Client: The target is the ribonuclease P protein component from Bacteroidota.

Target sequence: MEEDFGKEYRMHLRTEIDSLFREGRKIHVFPFLSHVLEKPSDSPKFSVVISIPKAKIKQANQRNRMKRMVRECLRKNKEPLLKKTNDAGCLVHFSLVYLSEEVLDYPKLDTTIKQIINRICV

Starting binder: EDEIFKRMIDRLREAIEKLRNEAKSPEERRELALDALEKAALIIAAYEDEPEKADKVYELFDEAEKLA

Backbone model:
């Protein structure tokens, strides 16, 4: 049962990432590289793919901690994204790719994520 | 069978070829490298459940880093 749901979820994720490569606009806020794609939707919302490559941050516990912090920053600062999706009647799908070997602390991540959200909403 | 993987890999290889052959300045080399690394990182995220495919992409990630 979970394997069947997992296959469908992973196929949708792969399709979404392929669409981001083809159609997404780039946003560059060091140390994140991002693509953003907006699609019409009856259920306005946003979704995110967070990638922290092990080649950059070797320890899995640090990668997992950073992913949790990034998600908390998104949760805390989601109102502009929700307003954009509602006003435009769209789903906003975006990626956050971390390309630094330095582990940022929460205040720096929060500042950076706010900047990215501002760039998504322009 | 996995046409999405093939297409993603083709795009990543194209980005690496640009990095290898078309960088005209250190700043352009950095931008082309970041583009290739970003593509690789997203493919890896999409294929976390298929380690053999993900490992192939990490090899390309390493190549892009060396070219930077």
């Amino acid at each position: 049962m979970e394997e069947d749901f997992g296959k469908e979820y992973r196929m949708h994720l792969r399709t979404e990432i392929d669409s981001l490569f083809r159609e997404g606009r780039k946003i560059h806020v060091f140390p994140f590289l991002s693509h953003v794609l907006e699609k019409p939707s009856d259920s306005p919302k946003f979704s995110v793919v967070i990638s922290i490559p092990k080649a950059k941050i070797k320890q899995a516990n640090q990668r997992n901690r950073m992913k949790r912090m990034v998600r908390e920053c998104l949760r805390k600062n989601k109102e502009p994204l929700l307003k954009k999706t509602n006003d435009a009647g769209c789903l906003v799908h975006f990626s956050l790719v971390y390309l630094s070997e330095e582990v940022l602390d929460y205040p720096k991540l929060d500042t950076t994520i706010k900047q990215i959200i501002n760039r998504i909403c322009v | 069978e996995d046409e999405i993987f093939k297409r993603m890999i083709d795009r990543l290889r194209e980005a690496i070829e640009k990095l290898r052959n078309e960088a005209k300045s250190p700043e352009e080399r950095r931008e082309l490298a970041l583009d290739a690394l970003e593509k690789a990182a997203l493919i890896i995220a999409a294929y976390e459940d298929e380690p053999e495919k993900a490992d192939k992409v990490y090899e390309l990630f390493d190549e892009a880093e060396k070219l930077a």

Consultant: All structures and binding effects here are computed, and would need confirming by experiment.

Client: What does L42V/I43L/E48D do to the binder?

Consultant: Predicted binding is much weaker. In helix 2, V42 keeps the target's F21 but trades S95 and V97 for I17 and V49, while L43 lets go of F21. In the loop, the shorter D48 loses a salt bridge to target K67. Any of these could contribute.

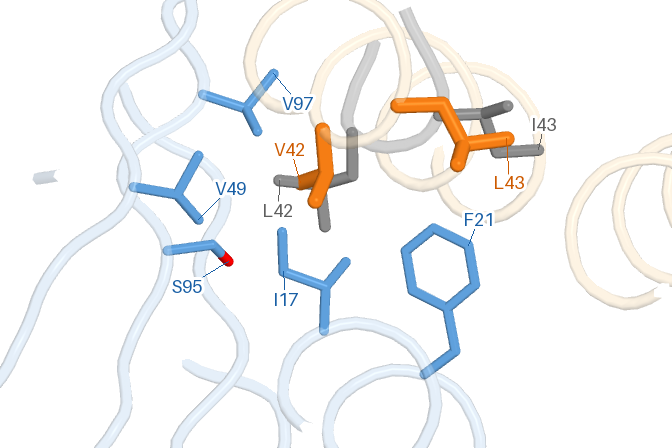
L42V/I43L near target I17, F21 and V97, with old side chains gray, new ones orange and target residues blue. The close-ups each come from a single predicted structure, whose polar contacts are dashed; the text counts only contacts that most of the models share.

Client: And E50F/Y58F?

Consultant: This mutant underperforms in silico. The loop's salt bridge to target R14 becomes mere packing, and helix 3 loses the hydroxyl that likely made its hydrogen bond to the target's K54 backbone. Packing alone apparently cannot replace both polar links.

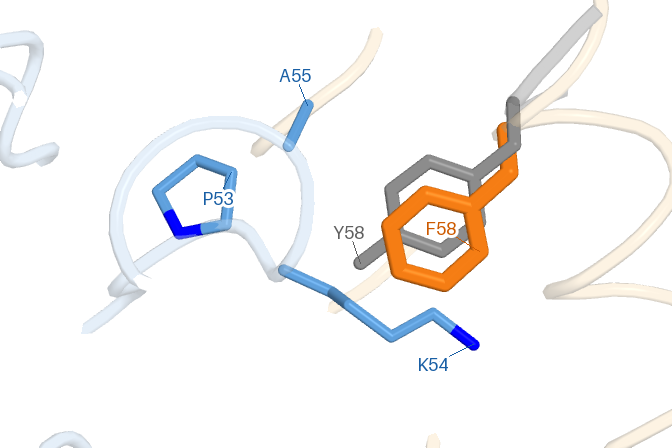
Y58F beside target P53, K54 and A55.

Client: What about Y47N?

Consultant: It is predicted to be harmless, with no gain. Asparagine hydrogen-bonds to target R14 where tyrosine lay against it, though binder D49 loses its bridge to that arginine. A ring seems optional here.

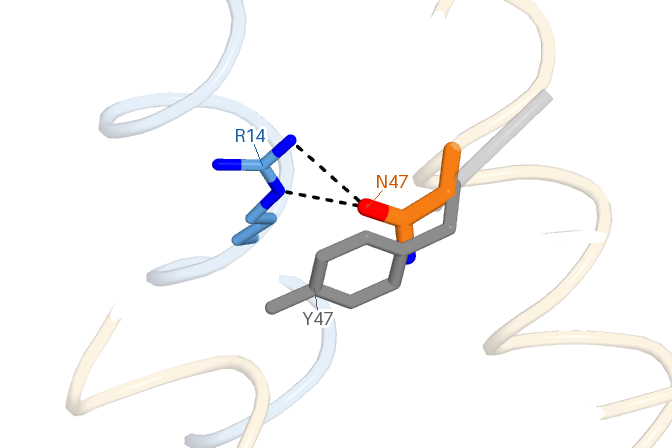
Y47N with target R14.

Client: How does R11D/A41V/D49Y fare?

Consultant: It comes out far behind in the prediction, with no reliable bound arrangement. Originally R11 rests on target F21 and R22, A41 sits against V97, and D49 pairs with R10 and R14. Branched valine may crowd its site, but the cause is unresolved.

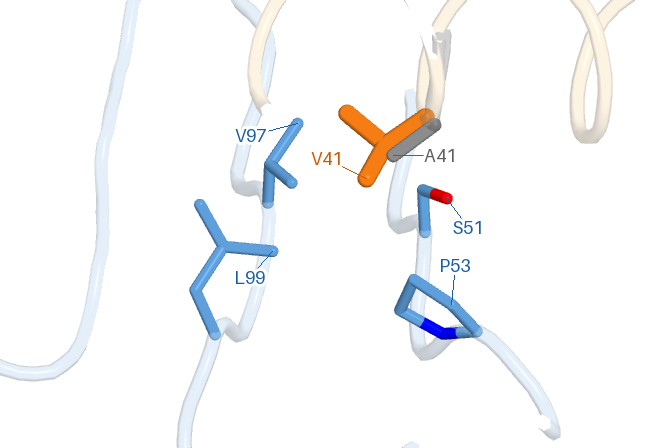
A41V laid onto the earlier design's pose, near target S51, P53, V97 and L99.

Client: What happens with R11I/A41F?

Consultant: The predicted effect is negative. I11 keeps target F21 but leaves R22. F41 reaches P53, A55, K56 and L99, yet its backbone bond to S51 disappears, and binder Y58 loses target K54. The ring may displace its neighbors.

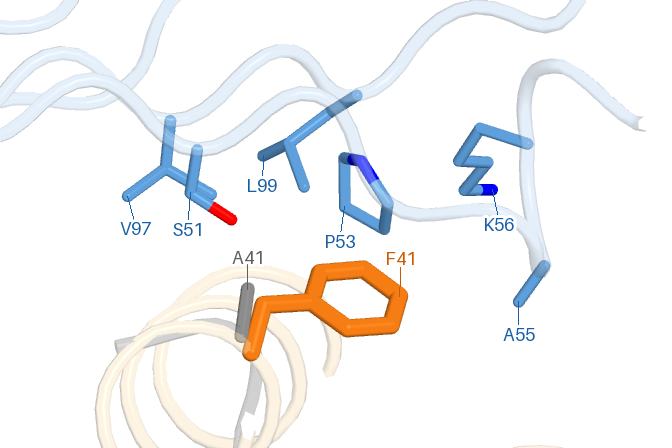
A41F among target S51, P53, K56, V97 and L99.

Client: And L37K?

Consultant: The prediction is about level. Lysine gives up leucine's packing on target L99 and approaches the like-charged K56, so this helix 2 position appears tolerant.

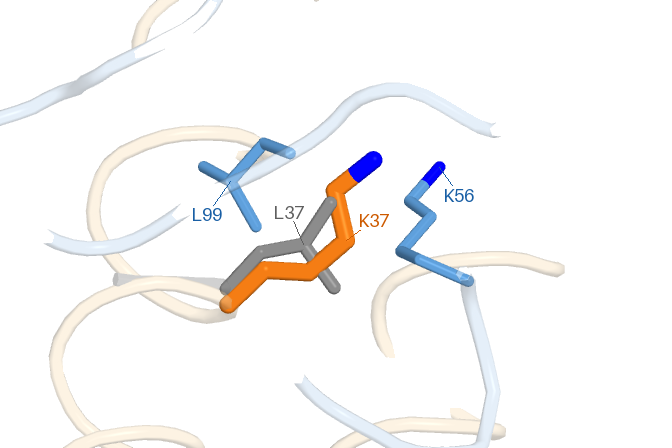
L37K near target K56 and L99.

Client: What of L42F/Y58E/F61E?

Consultant: Predicted binding is weaker. F42 adds target I17, L20 and H35, but binder M8 loses I17 and F21, perhaps pushed aside. In helix 3, E58 forms a salt bridge with target K54, while E61 keeps only A55 of phenylalanine's three partners.

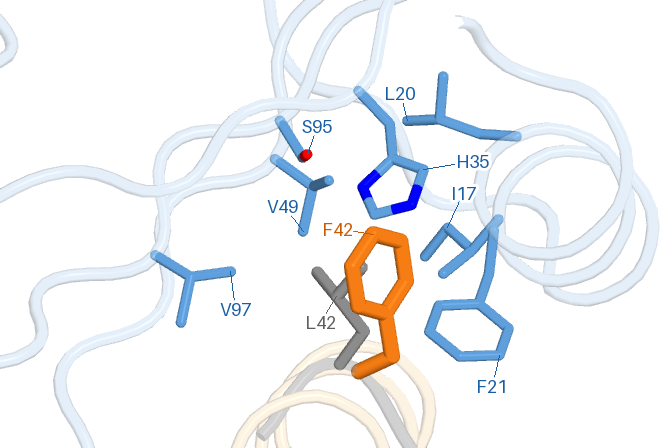
L42F among target I17, L20, F21, H35 and V97.

Client: How about R7D/L37I/A45Y?

Consultant: It underperforms in silico. Y45 reaches target L13, I17 and V49, where alanine made little contact. However, D7 loses helix 1's salt bridge to target D18, and I37 only grazes L99. Tyrosine's own effect cannot be separated.

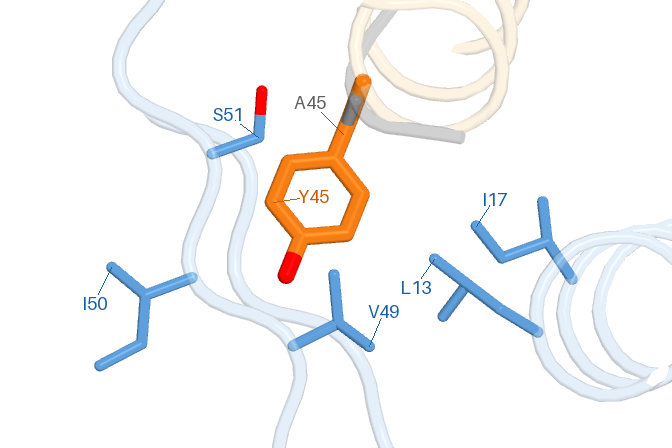
A45Y near target L13, I17 and V49.

Client: And L42S/I43N/A46M?

Consultant: This is predicted to be very harmful, leaving no dependable docking. Polar residues replace two hydrophobic ones that cover target F21, and methionine adds bulk against R14. Either change could plausibly unseat helix 2.

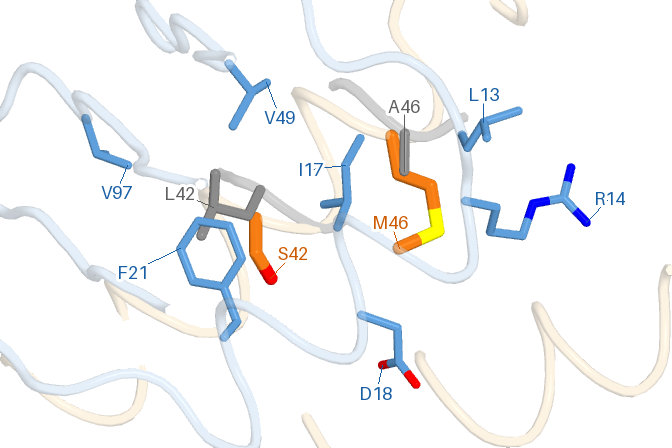
L42S/A46M near target R14, I17, F21 and V97.

Client: What does A46R do alone?

Consultant: It falls far behind in the prediction, again without a trustworthy pose. Alanine fits against target R14 and hydrogen-bonds to it through the backbone. Arginine probably brings both crowding and charge repulsion.

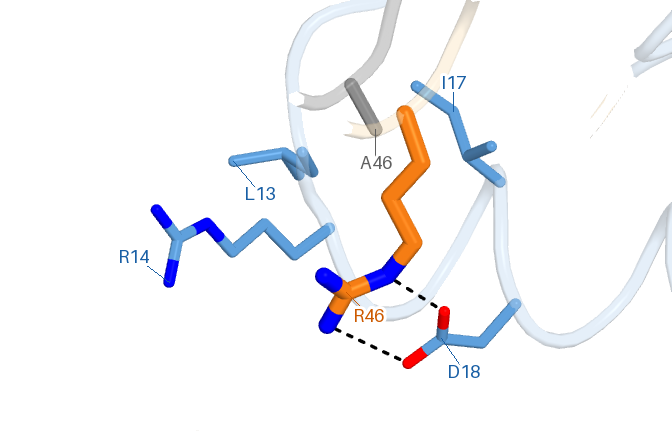
A46R near target L13, R14, I17 and D18.

Client: What about K39V/I43F/E50Q?

Consultant: The predicted effect is strongly negative. V39 and F43 still touch target F21, but binder M8 loses F21 and I17, and neutral Q50 gives up the salt bridge to target R14. Both mutants removing E50's charge trail, though neither isolates it.

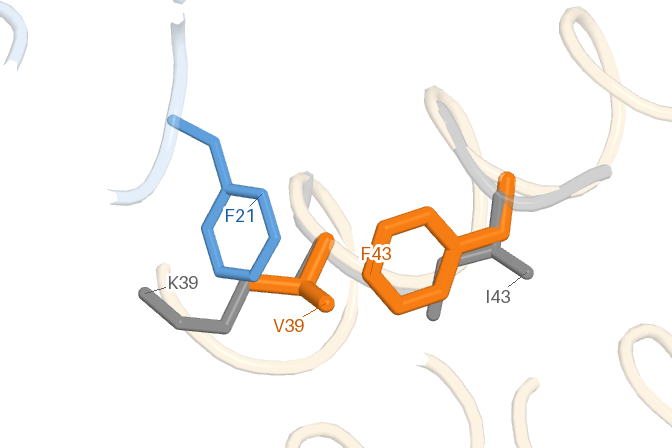
K39V/I43F around target F21.

Client: And I4A/D49S?

Consultant: Predicted binding hardly changes. A4 drops away from target R14, S49 loses the bridges to R10 and R14, and binder R7 parts from target D18. Those contacts seem dispensable, and the starting sequence remains the working design.

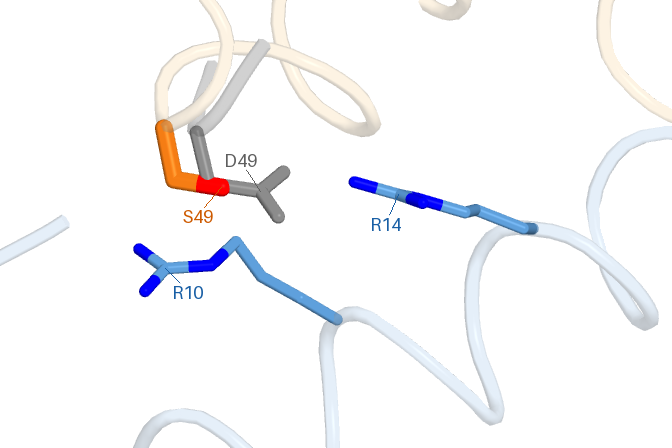
D49S near target R10 and R14.

Client: How does R11F/E38A/Y47W do?

Consultant: It outperforms in silico and becomes the working design. F11 still lies on target F21 and R22, now without a positive charge facing that arginine. A38 keeps target L33 while losing V97 and a hydrogen bond to H35, and W47 packs against R14 as tyrosine did. Relieving repulsion and removing an acid from a hydrophobic patch may help, but the credit is unassigned.

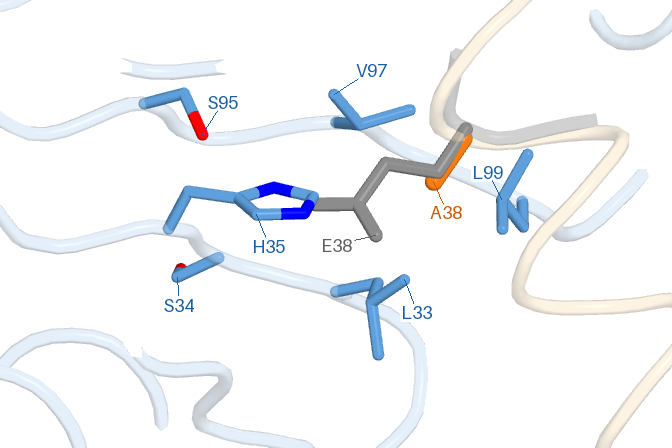
E38A near target L33, H35 and V97.

Client: On that background, what about L34A/L37M?

Consultant: Predicted binding is stronger, so both mutations carry forward. A34 settles against target L33, which leucine only brushed in the previous working design, while M37 loosens contact with L99. Binder E31 gains a hydrogen bond to target H28. A smaller residue 34 may let helix 2 sit closer, although binder A41 and Y58 lose hydrogen bonds.

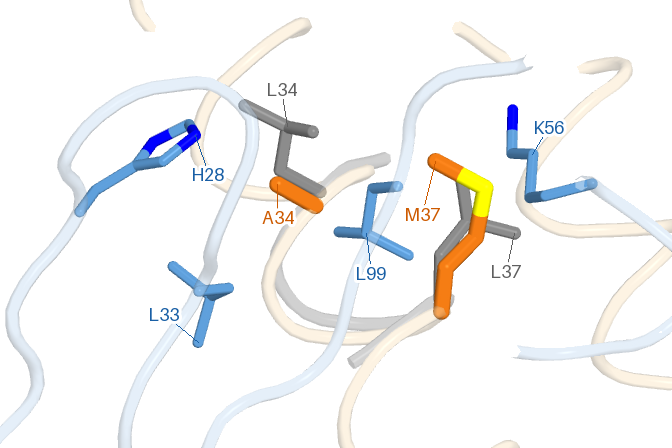
L34A/L37M near target H28, L33, K56 and L99.

Client: And A45Q?

Consultant: It comes out ahead in the prediction and joins the working design. Alanine's backbone bond to target R10 gives way to hydrogen bonds with S51 and the I50 backbone. Glutamine's length and amide probably suit the free polar groups along this strand, and this gain belongs to one mutation.

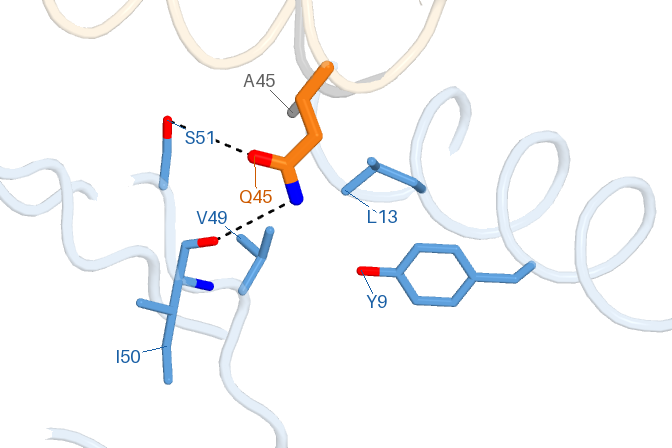
A45Q near target V49, I50 and S51.

Client: What does M8G/D55G/K56Q do?

Consultant: The predicted effect is neutral, and the working design stands. G8 gives up most of methionine's contact with target I17, D18 and F21, while binder positions 55 and 56 make no lasting contact before or after. The contacts do not explain why this costs so little.

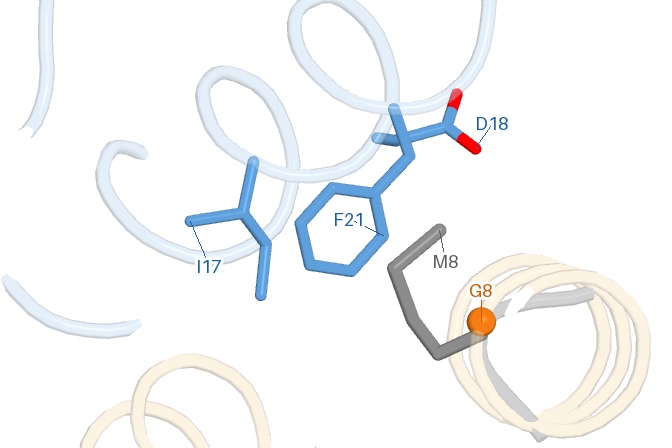
M8G near target I17, D18 and F21.

Client: How about A34W/E48K/F61E?

Consultant: Predicted binding is weaker. W34 reaches target F30 and L99 but leaves L33, and binder D35 loses its hydrogen bond to target H35. K48 puts positive charge near target R10 and K67, while E61 largely loses phenylalanine's packing on A55 and K56.

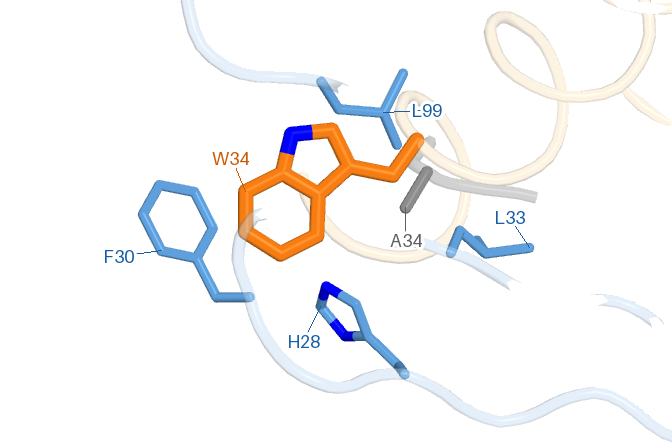
A34W among target H28, F30, L33 and L99.

Client: And A34F by itself?

Consultant: It is predicted to be harmful. Like tryptophan, phenylalanine exchanges target L33 for F30 and L99, and binder A46 loses target L13. A large ring here probably props helix 2 away from its preferred seat.

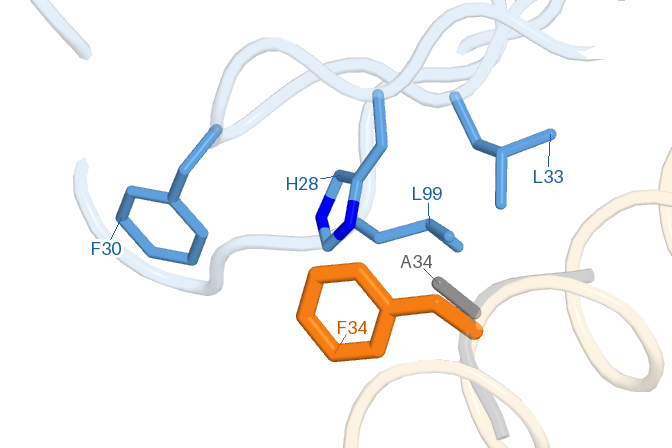
A34F among target H28, F30, L33 and L99.

Client: What about A38D/A41Y/I43L?

Consultant: It underperforms badly in silico, with no credible bound pose. Aspartate puts charge where alanine meets target L33 and V97, tyrosine adds bulk beside P53, and leucine reshapes a contact with F21. Each is a plausible cause.

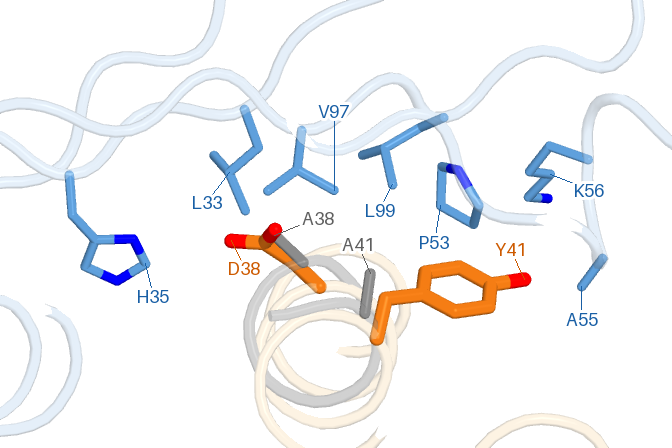
A38D/A41Y near target L33, P53, V97 and L99.

Client: Which design is best overall?

Consultant: The one carrying R11F/L34A/L37M/E38A/A45Q/Y47W. Its predicted binding is far stronger than the starting design's, with a confidently modelled interface.

Final binder: EDEIFKRMIDFLREAIEKLRNEAKSPEERRELAADAMAKAALIIQAWEDEPEKADKVYELFDEAEKLA

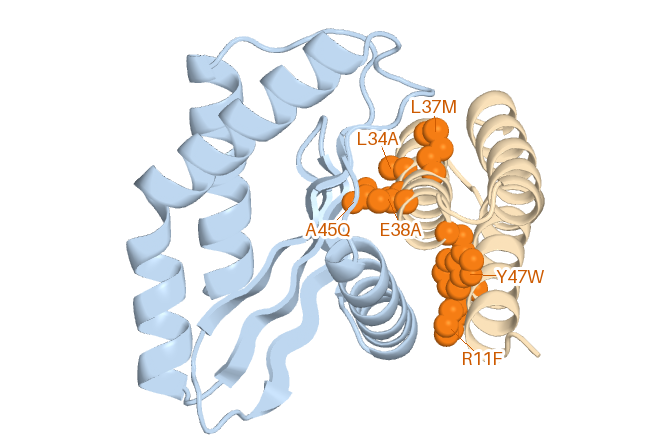
The whole final complex, target pale blue and binder pale orange, with side chains that differ from the start as orange spheres.

Client: So what does this target want from a binder?

Consultant: The predictions favor a closely seated helix 2. Binder L42 and I43 cover target F21, with L42 also reaching I17, V49 and V97, and F11 joins them from helix 1. Every mutant altering 42 or 43 trails, though always with other mutations present.

Alanine is favored at binder positions 34, 38, 41 and 46, with the clearest evidence at 34 and 46. Position 45 benefits from glutamine bonding to the target's I50 and S51. Binder E50, paired with target R14, and F61, against target A55 and K56, look worth keeping, while positions 4, 8, 37, 47 and 49 appear more forgiving.

The predictions argue against rings at binder positions 34 and 41, arginine at 46, and, more tentatively, polar replacements at 42 and 43. Extra contacts from a bigger side chain are no guarantee of stronger predicted binding.